# Shaping a nanobody against an HPr family protein

The target was an HPr family phosphocarrier protein from Gilvimarinus, and the sequence used may represent one domain of it.

Target sequence: MPQRTVTIVNRKGLHARSAAKLVALGKELPCKVEIHHCDKRADCTSMMALMMLAAGLGTEICVHAEGERAEDALNAVCQLIEAGFDELNEE

The site considered here was mostly helical. Its helices carried target A16, R17 and A20, along with the methionines M47, M48, M51 and M52, while a strand supplied K40.

The binder was a nanobody (VHH), a single antibody domain whose framework supports three loops, CDR1, CDR2 and CDR3.

Starting sequence: QLQLVESGGGLVQAGGSMRLSCAASGSISNYFIGWHRQAPGKQRELVAAIDGDDSAVDDSVKGRFTISRDNTKNTVYLQMNSLKVEDTAVYYCARLDFGVGGSEYWGQGTQVTVSS

Predicted complex (target, then binder):
Amino acid sequence: MPQRTVTIVNRKGLHARSAAKLVALGKELPCKVEIHHCDKRADCTSMMALMMLAAGLGTEICVHAEGERAEDALNAVCQLIEAGFDELNEE
Amino acid sequence: QLQLVESGGGLVQAGGSMRLSCAASGSISNYFIGWHRQAPGKQRELVAAIDGDDSAVDDSVKGRFTISRDNTKNTVYLQMNSLKVEDTAVYYCARLDFGVGGSEYWGQGTQVTVSS
């Protein structure tokens, strides 16, 4: 089961807009992807679970993928997170 | 334009209880509604949320806070029990729309102060 640790790099972190982008991506993936922070786990297609992670700027989170094309799904999700949910030029 | 108005805040002794209300000028059914709080010098944090029939609270308030909704009054409630000094904050109600043209609607906040 592929997994990777990434750091939140956008100022607002995993908030409503960034969580919505992650949900939209996750719904197009061929397999299940989960975000882990501390003892919390969130399916990347669940707004409630993602919002309750409370993952802010500088937080290390672990992304887990399992199933069909799991490595590709992991890479796509991690790319979005590492790009700061496309919010790096926003204040 | 949706408006949210929080009420019910104030001063309370540690160990006490308080109920916050968030009155909406429009429908809150089938929307993500959250209670957020911000203590001085801290980031705003989500402490409870309700979305359809699903609800959750943050681990730091689990067993002490309960979120509920009255769709006939367009009102969301936060019941806070066993209050601690660290619960002192301004509490904000928010509706977060995630679809096309999605928007964030925030109230002005209500102060909750827990004294020892």
């Amino acid at each position: 089961m592929p997994q990777r640790t990434v750091t939140i790099v956008n100022r607002k972190g995993l908030h409503a807009r960034s969580a919505a982008k992650l949900v939209a991506l996750g719904k197009e993936l061929p397999c299940k992807v989960e975000i882990h922070h501390c003892d919390k786990r969130a399916d990347c297609t669940s707004m409630m679970a993602l919002m309750m992670l409370a993952a802010g700027l500088g937080t290390e989170i672990c992304v887990h993928a399992e199933g069909e094309r799991a490595e590709d799904a992991l890479n796509a999700v991690c790319q979005l997170i590492e790009a700061g949910f496309d919010e790096l030029n926003e204040e | 334009q949706l408006q949210l108005v929080e009420s019910g805040g104030g001063l309370v002794q540690a160990g006490g209880s308080m109920r916050l209300s968030c009155a909406a000028s429009g429908s809150i059914s089938n929307y993500f509604i959250g209670w957020h709080r911000q203590a001085p010098g801290k980031q705003r944090e989500l402490v409870a949320a309700i979305d359809g029939d699903d609800s959750a609270v943050d681990d730091s308030v689990k067993g002490r806070f309960t979120i509920s909704r009255d769709n006939t009054k367009n009102t969301v409630y936060l019941q806070m029990n066993s209050l601690k000094v660290e619960d002192t904050a301004v509490y904000y109600c928010a509706r977060l729309d995630f679809g096309v043209g999605g928007s964030e609607y925030w109230g002005q906040g209500t102060q909750v102060t827990v004294s020892s």

Residues are numbered sequentially along each chain, not by an antibody scheme. All structures and binding effects came from a computer model, with nothing measured at the bench. Each mutant was built on the current lead, initially the starting design, and compared with it.

## 1. F32M/D51A

Replacing binder F32 in CDR1 with methionine and D51 in CDR2 with alanine gave a predicted loss. An aromatic ring became a flexible chain, and a negative charge was removed. Neither the starting design nor the mutant could be placed reliably on the target, so contacts could not explain the result.

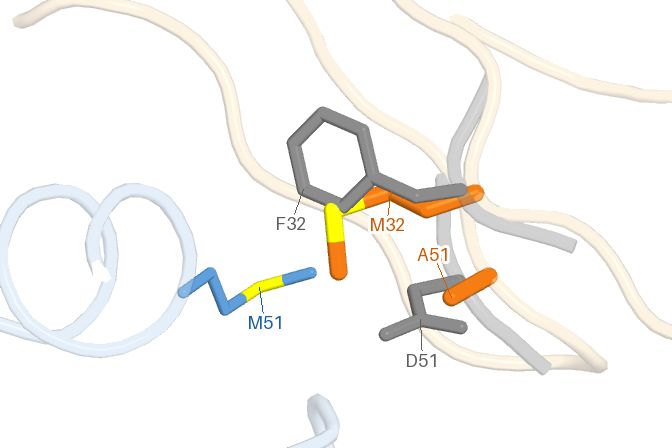
F32M/D51A near target M51, with the old binder laid onto the new pose; old side chains are gray, new ones orange and target residues blue. The close-ups each come from a single predicted structure, whose polar contacts are dashed; only those that persist from model to model count as bonds in the text.

## 2. A56M/E104V

With A56M in CDR2 and E104V in CDR3, the nanobody was predicted to bind worse. Both replacements added hydrophobic surface, which might seem suited to a site rich in methionine. Such surface helps only where it fits, however, and the binding orientation remained uncertain.

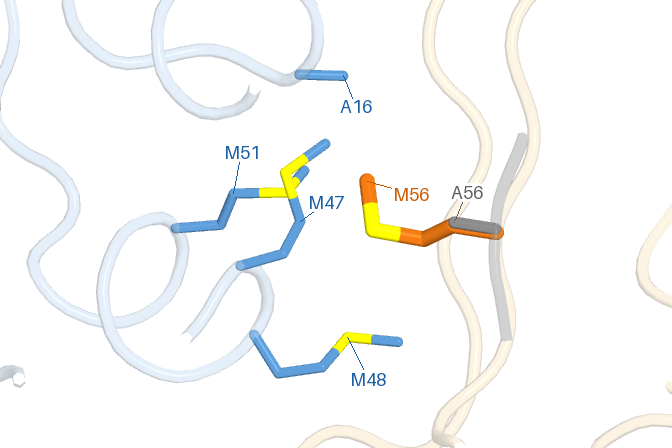
A56M with target A16, M47, M48 and M51, the old binder overlaid on the new pose.

## 3. F32L/I50G

Predicted affinity decreased when F32L in CDR1 was combined with I50G in CDR2. Leucine kept binder position 32 hydrophobic but lacked the flat ring, while glycine removed the side chain at 50 altogether. There was no dependable model of the complex to show which change mattered.

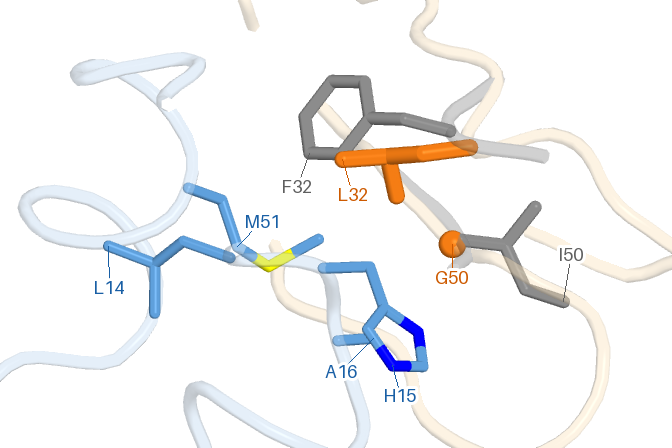
F32L/I50G with target L14, H15, A16 and M51, the old binder overlaid on the new pose.

## 4. A56F/E104M

The predicted effect of A56F/E104M was negative. This mutant put larger hydrophobic side chains at the two binder positions changed in mutant 2, and it too lacked a well-defined placement. Neither pairing suggested that adding nonpolar bulk to these loops was enough.

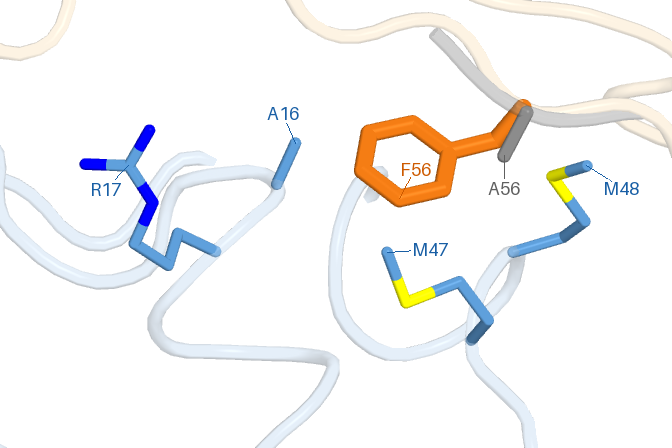
A56F with target A16, R17, M47 and M48, the old binder overlaid on the new pose.

## 5. I50T/E104R

For I50T/E104R, predicted affinity was lower than for the current lead. Threonine put a smaller, more polar side chain in CDR2, and arginine reversed a charge in CDR3. The binding geometry stayed unresolved, so the loss could not be traced to a particular target residue.

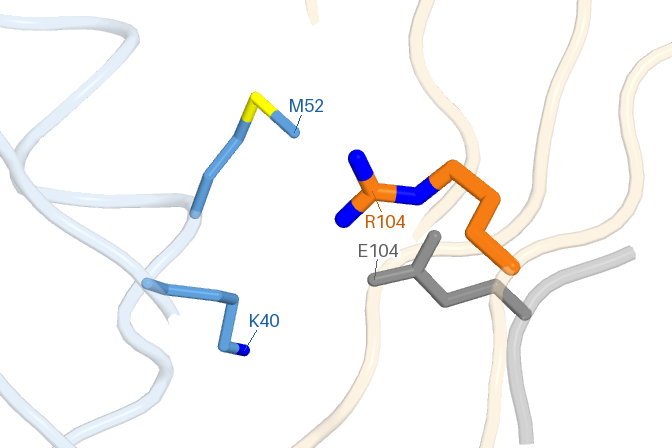
E104R with target K40 and M52, the old binder overlaid on the new pose.

## 6. D54W/A56I

Two CDR2 replacements, D54W/A56I, produced a predicted loss. A small acid became a large aromatic residue, and alanine became a branched one, with no trustworthy contacts to interpret. Every mutant so far that enlarged binder position 56 had fared worse, though each also carried a second replacement.

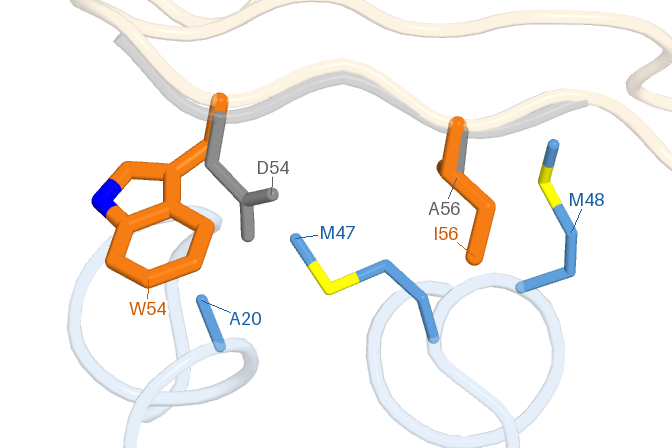
D54W/A56I with target A20, M47 and M48, the old binder overlaid on the new pose.

## 7. D54N

On its own, D54N left predicted affinity about the same. Asparagine is close to aspartate in shape but neutral, so the charge at this CDR2 position seemed to matter little in a binder that had no settled orientation. The starting design remained the current lead.

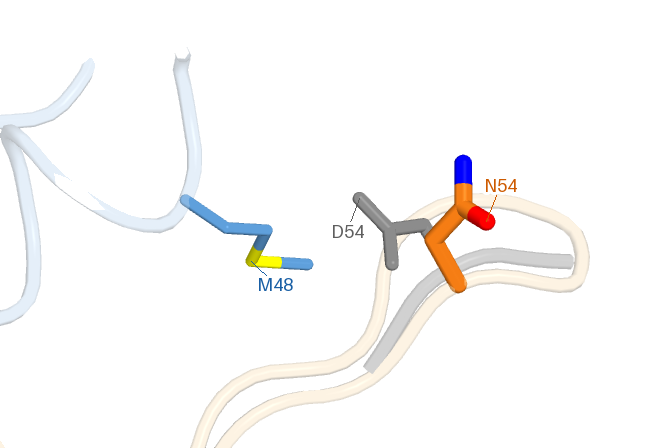
D54N with target M48, the old binder overlaid on the new pose.

## 8. S55T/A56G

The neighbouring CDR2 replacements S55T/A56G brought a predicted gain, and this mutant became the current lead. For the first time, the nanobody took up a credible position on the target. Binder T55 grazed target M48, and G56 lay in light contact with M48 and M52. Elsewhere, binder F32 rested against target M48 and M51, and binder D58 formed a salt bridge with target K40.

The contacts of the new residues seemed too light to explain the gain by themselves. Glycine has no side chain and allows unusual backbone angles, so it may have helped CDR2 settle beside the methionines. Threonine's added methyl group could also have contributed, and the two replacements were not tested separately.

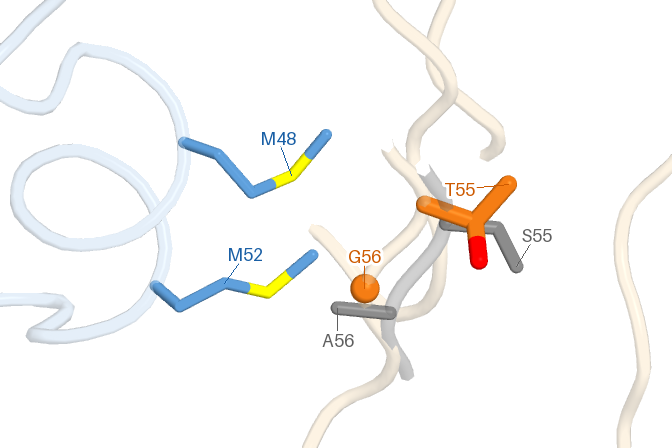
S55T/A56G with target M48 and M52.

## 9. F32I/G56A

Combining F32I with G56A, a return to the original alanine, caused a large predicted loss. In the current lead, binder F32 lay against target M48 and M51, while G56 skimmed M48 and M52. The mutant no longer had a reliable placement.

Aromatic rings interact favorably with the polarizable sulfur of methionine, and isoleucine offers no such flat face. Alanine may also have crowded or constrained CDR2. Either change, or both, could have been responsible.

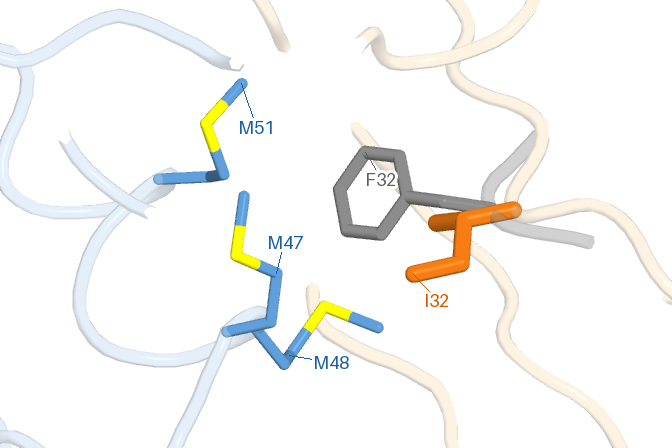
F32I with target M47, M48 and M51, the mutant overlaid on the earlier design's pose.

## 10. I50W/D58F

The CDR2 mutant I50W/D58F was predicted to bind worse. Binder I50 had only brushed target M48, whereas D58 had paired with target K40, and after the replacements the orientation became uncertain. Phenylalanine cannot form a salt bridge, and tryptophan may have been too bulky at position 50. Both were plausible causes, but neither was isolated.

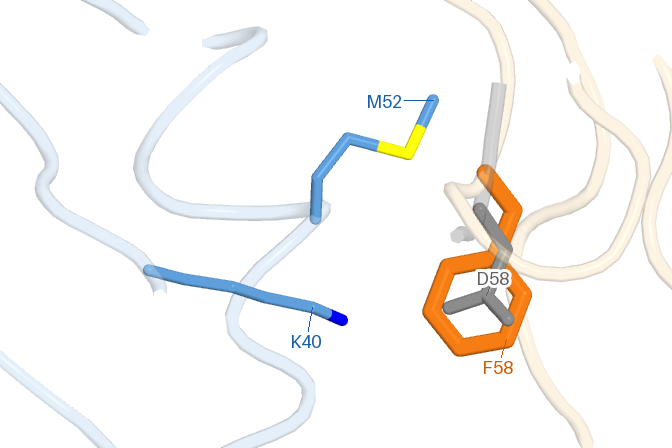
D58F with target K40 and M52.

## 11. V57Y/F98T

Predicted affinity increased with V57Y in CDR2 and F98T in CDR3, and both joined S55T/A56G in the current lead. Binder Y57 made only marginal contact with target M52, as valine had. Binder F98 had sat against target A16, A20 and M47, and the smaller threonine kept the two alanines but no longer reached M47.

The contacts did not explain the gain. A compact residue may have fitted better beside the helix bearing those alanines, but the tyrosine could equally have been responsible.

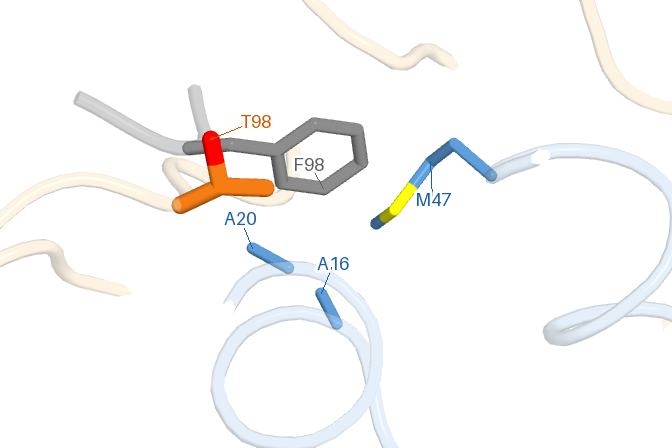
F98T with target A16, A20 and M47.

## 12. F32W/L96W

Placing tryptophans in CDR1 and CDR3 through F32W/L96W had a negative predicted effect. Binder F32 had by now nestled against target M47, M48 and M51, and W32 retained only M47 and M51. Binder W96 met target A16 just as leucine had, gaining no new partner.

The mutant also lost the salt bridge from binder D58 to target K40 and the packing of binder T98 against target A16. The larger rings may have shifted the nanobody enough to disturb contacts away from the replacements.

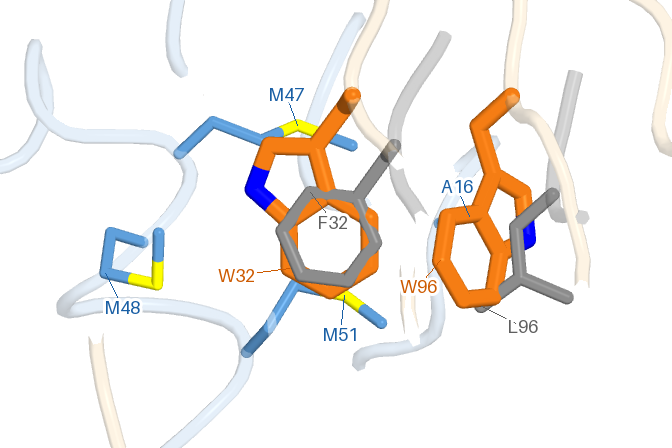
F32W/L96W with target A16, M47, M48 and M51.

## 13. A49D

The single CDR2 replacement A49D lowered predicted affinity. Binder A49 had been tucked against target M48. The aspartate instead formed a salt bridge with target R17, and the nanobody adopted a different pose.

Burying a charge against methionine is costly, which probably disfavored the earlier arrangement. A new salt bridge was therefore no guarantee of a better interface overall.

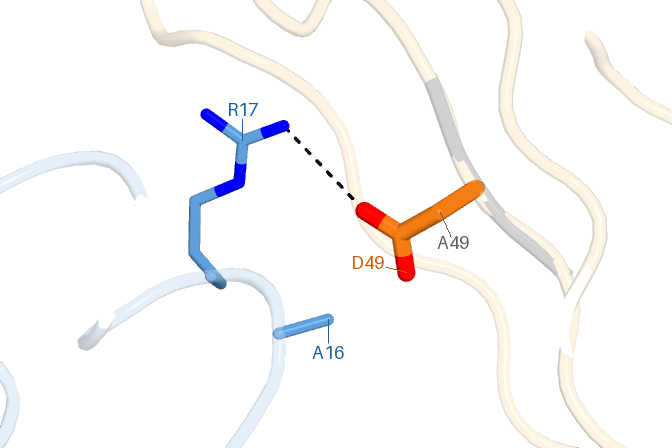
A49D with target A16 and R17, the old binder overlaid on the new pose.

## 14. D54N/Y57W

D54N/Y57W, both in CDR2, led to a predicted loss. Binder D54 had packed against target M48, but asparagine made only glancing contact. At binder position 57, tryptophan remained at the fringe of target M52, like tyrosine before it.

Looser packing against M48 was a possible cause. However, D54N alone had been neutral in mutant 7, so either its effect depended on the newer interface or the tryptophan carried the penalty.

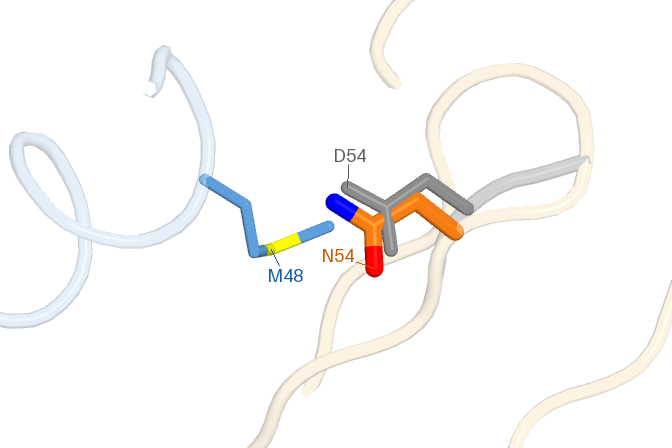
D54N with target M48.

## 15. E104D

Shortening an acidic CDR3 side chain through E104D gave a predicted gain, and the replacement was carried into the current lead. Binder E104 had lightly touched target H15, whereas D104 had no persistent target contact. Elsewhere in the loop, binder D97 gained a backbone-to-backbone hydrogen bond with target R17.

The benefit thus appeared indirect. Removing one methylene group while keeping the charge may have let CDR3 align its backbone better with the target.

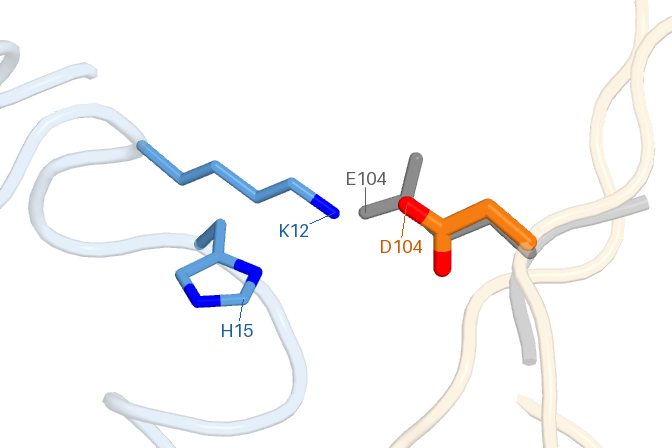
E104D with target K12 and H15.

## 16. G99A

With G99A in CDR3, the nanobody was predicted to bind far worse. Binder G99 had made slight contact with target R17, but alanine had no lasting contact with the target. The backbone hydrogen bond between binder D97 and target R17 also disappeared.

Because this replacement was made alone, the loss could be assigned to one added methyl group. The loop probably needed glycine's backbone freedom or small size to hold its shape beside R17.

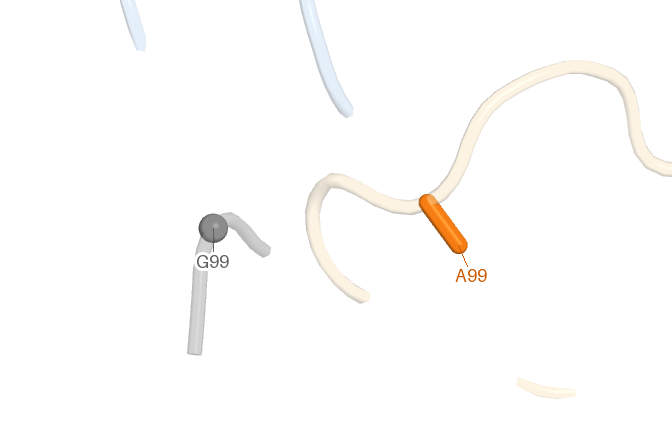
G99A, with the old binder overlaid on the new pose and no target residue close enough to be drawn.

## The final design and what the target wanted

The best design was mutant 15, which carried S55T/A56G/V57Y/F98T/E104D. Its predicted affinity was far higher than that of the starting design, although its interface was modelled with only moderate confidence.

Final sequence: QLQLVESGGGLVQAGGSMRLSCAASGSISNYFIGWHRQAPGKQRELVAAIDGDDTGYDDSVKGRFTISRDNTKNTVYLQMNSLKVEDTAVYYCARLDTGVGGSDYWGQGTQVTVSS

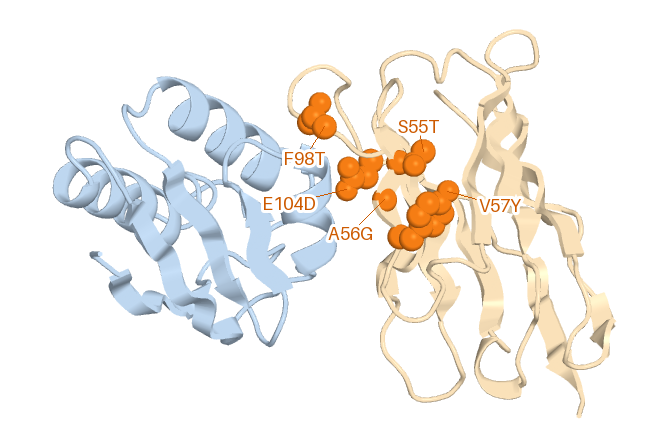
The whole final complex, with the target pale blue, the binder pale orange and side chains that differ from the start shown as orange spheres.

The predictions favored close packing over the target's methionines. Binder F32 lay against M47, M48 and M51, framework residue L46 covered M51 and M52, and binder A49 and D54 met M48. Binder L96 added hydrophobic contact with target A16. Two binder acids complemented the site's positive charges: D58 formed a salt bridge with K40, and D97 held R17 through both a salt bridge and a backbone hydrogen bond. All these binder residues were present from the start, which suggested that the retained replacements mainly helped position existing side chains.

The favored binder therefore had phenylalanine at 32, leucines at 46 and 96, a small nonpolar residue at 49, and aspartates at 54, 58 and 97, although L46 and D97 were never varied. Single replacements supported glycine over alanine at 99 and aspartate over glutamate at 104. The evidence for T55 with G56, and for Y57 with T98, applied only to the pairs.

The predictions argued against an acid at binder position 49 and against even a methyl group at 99. Less directly, since these changes came in pairs, they discouraged replacing F32 or I50, enlarging position 56, and removing the acid at 58 or 104. Every mutant that introduced tryptophan was predicted to bind worse, so this largely hydrophobic site appeared to favor fit and loop shape over added bulk.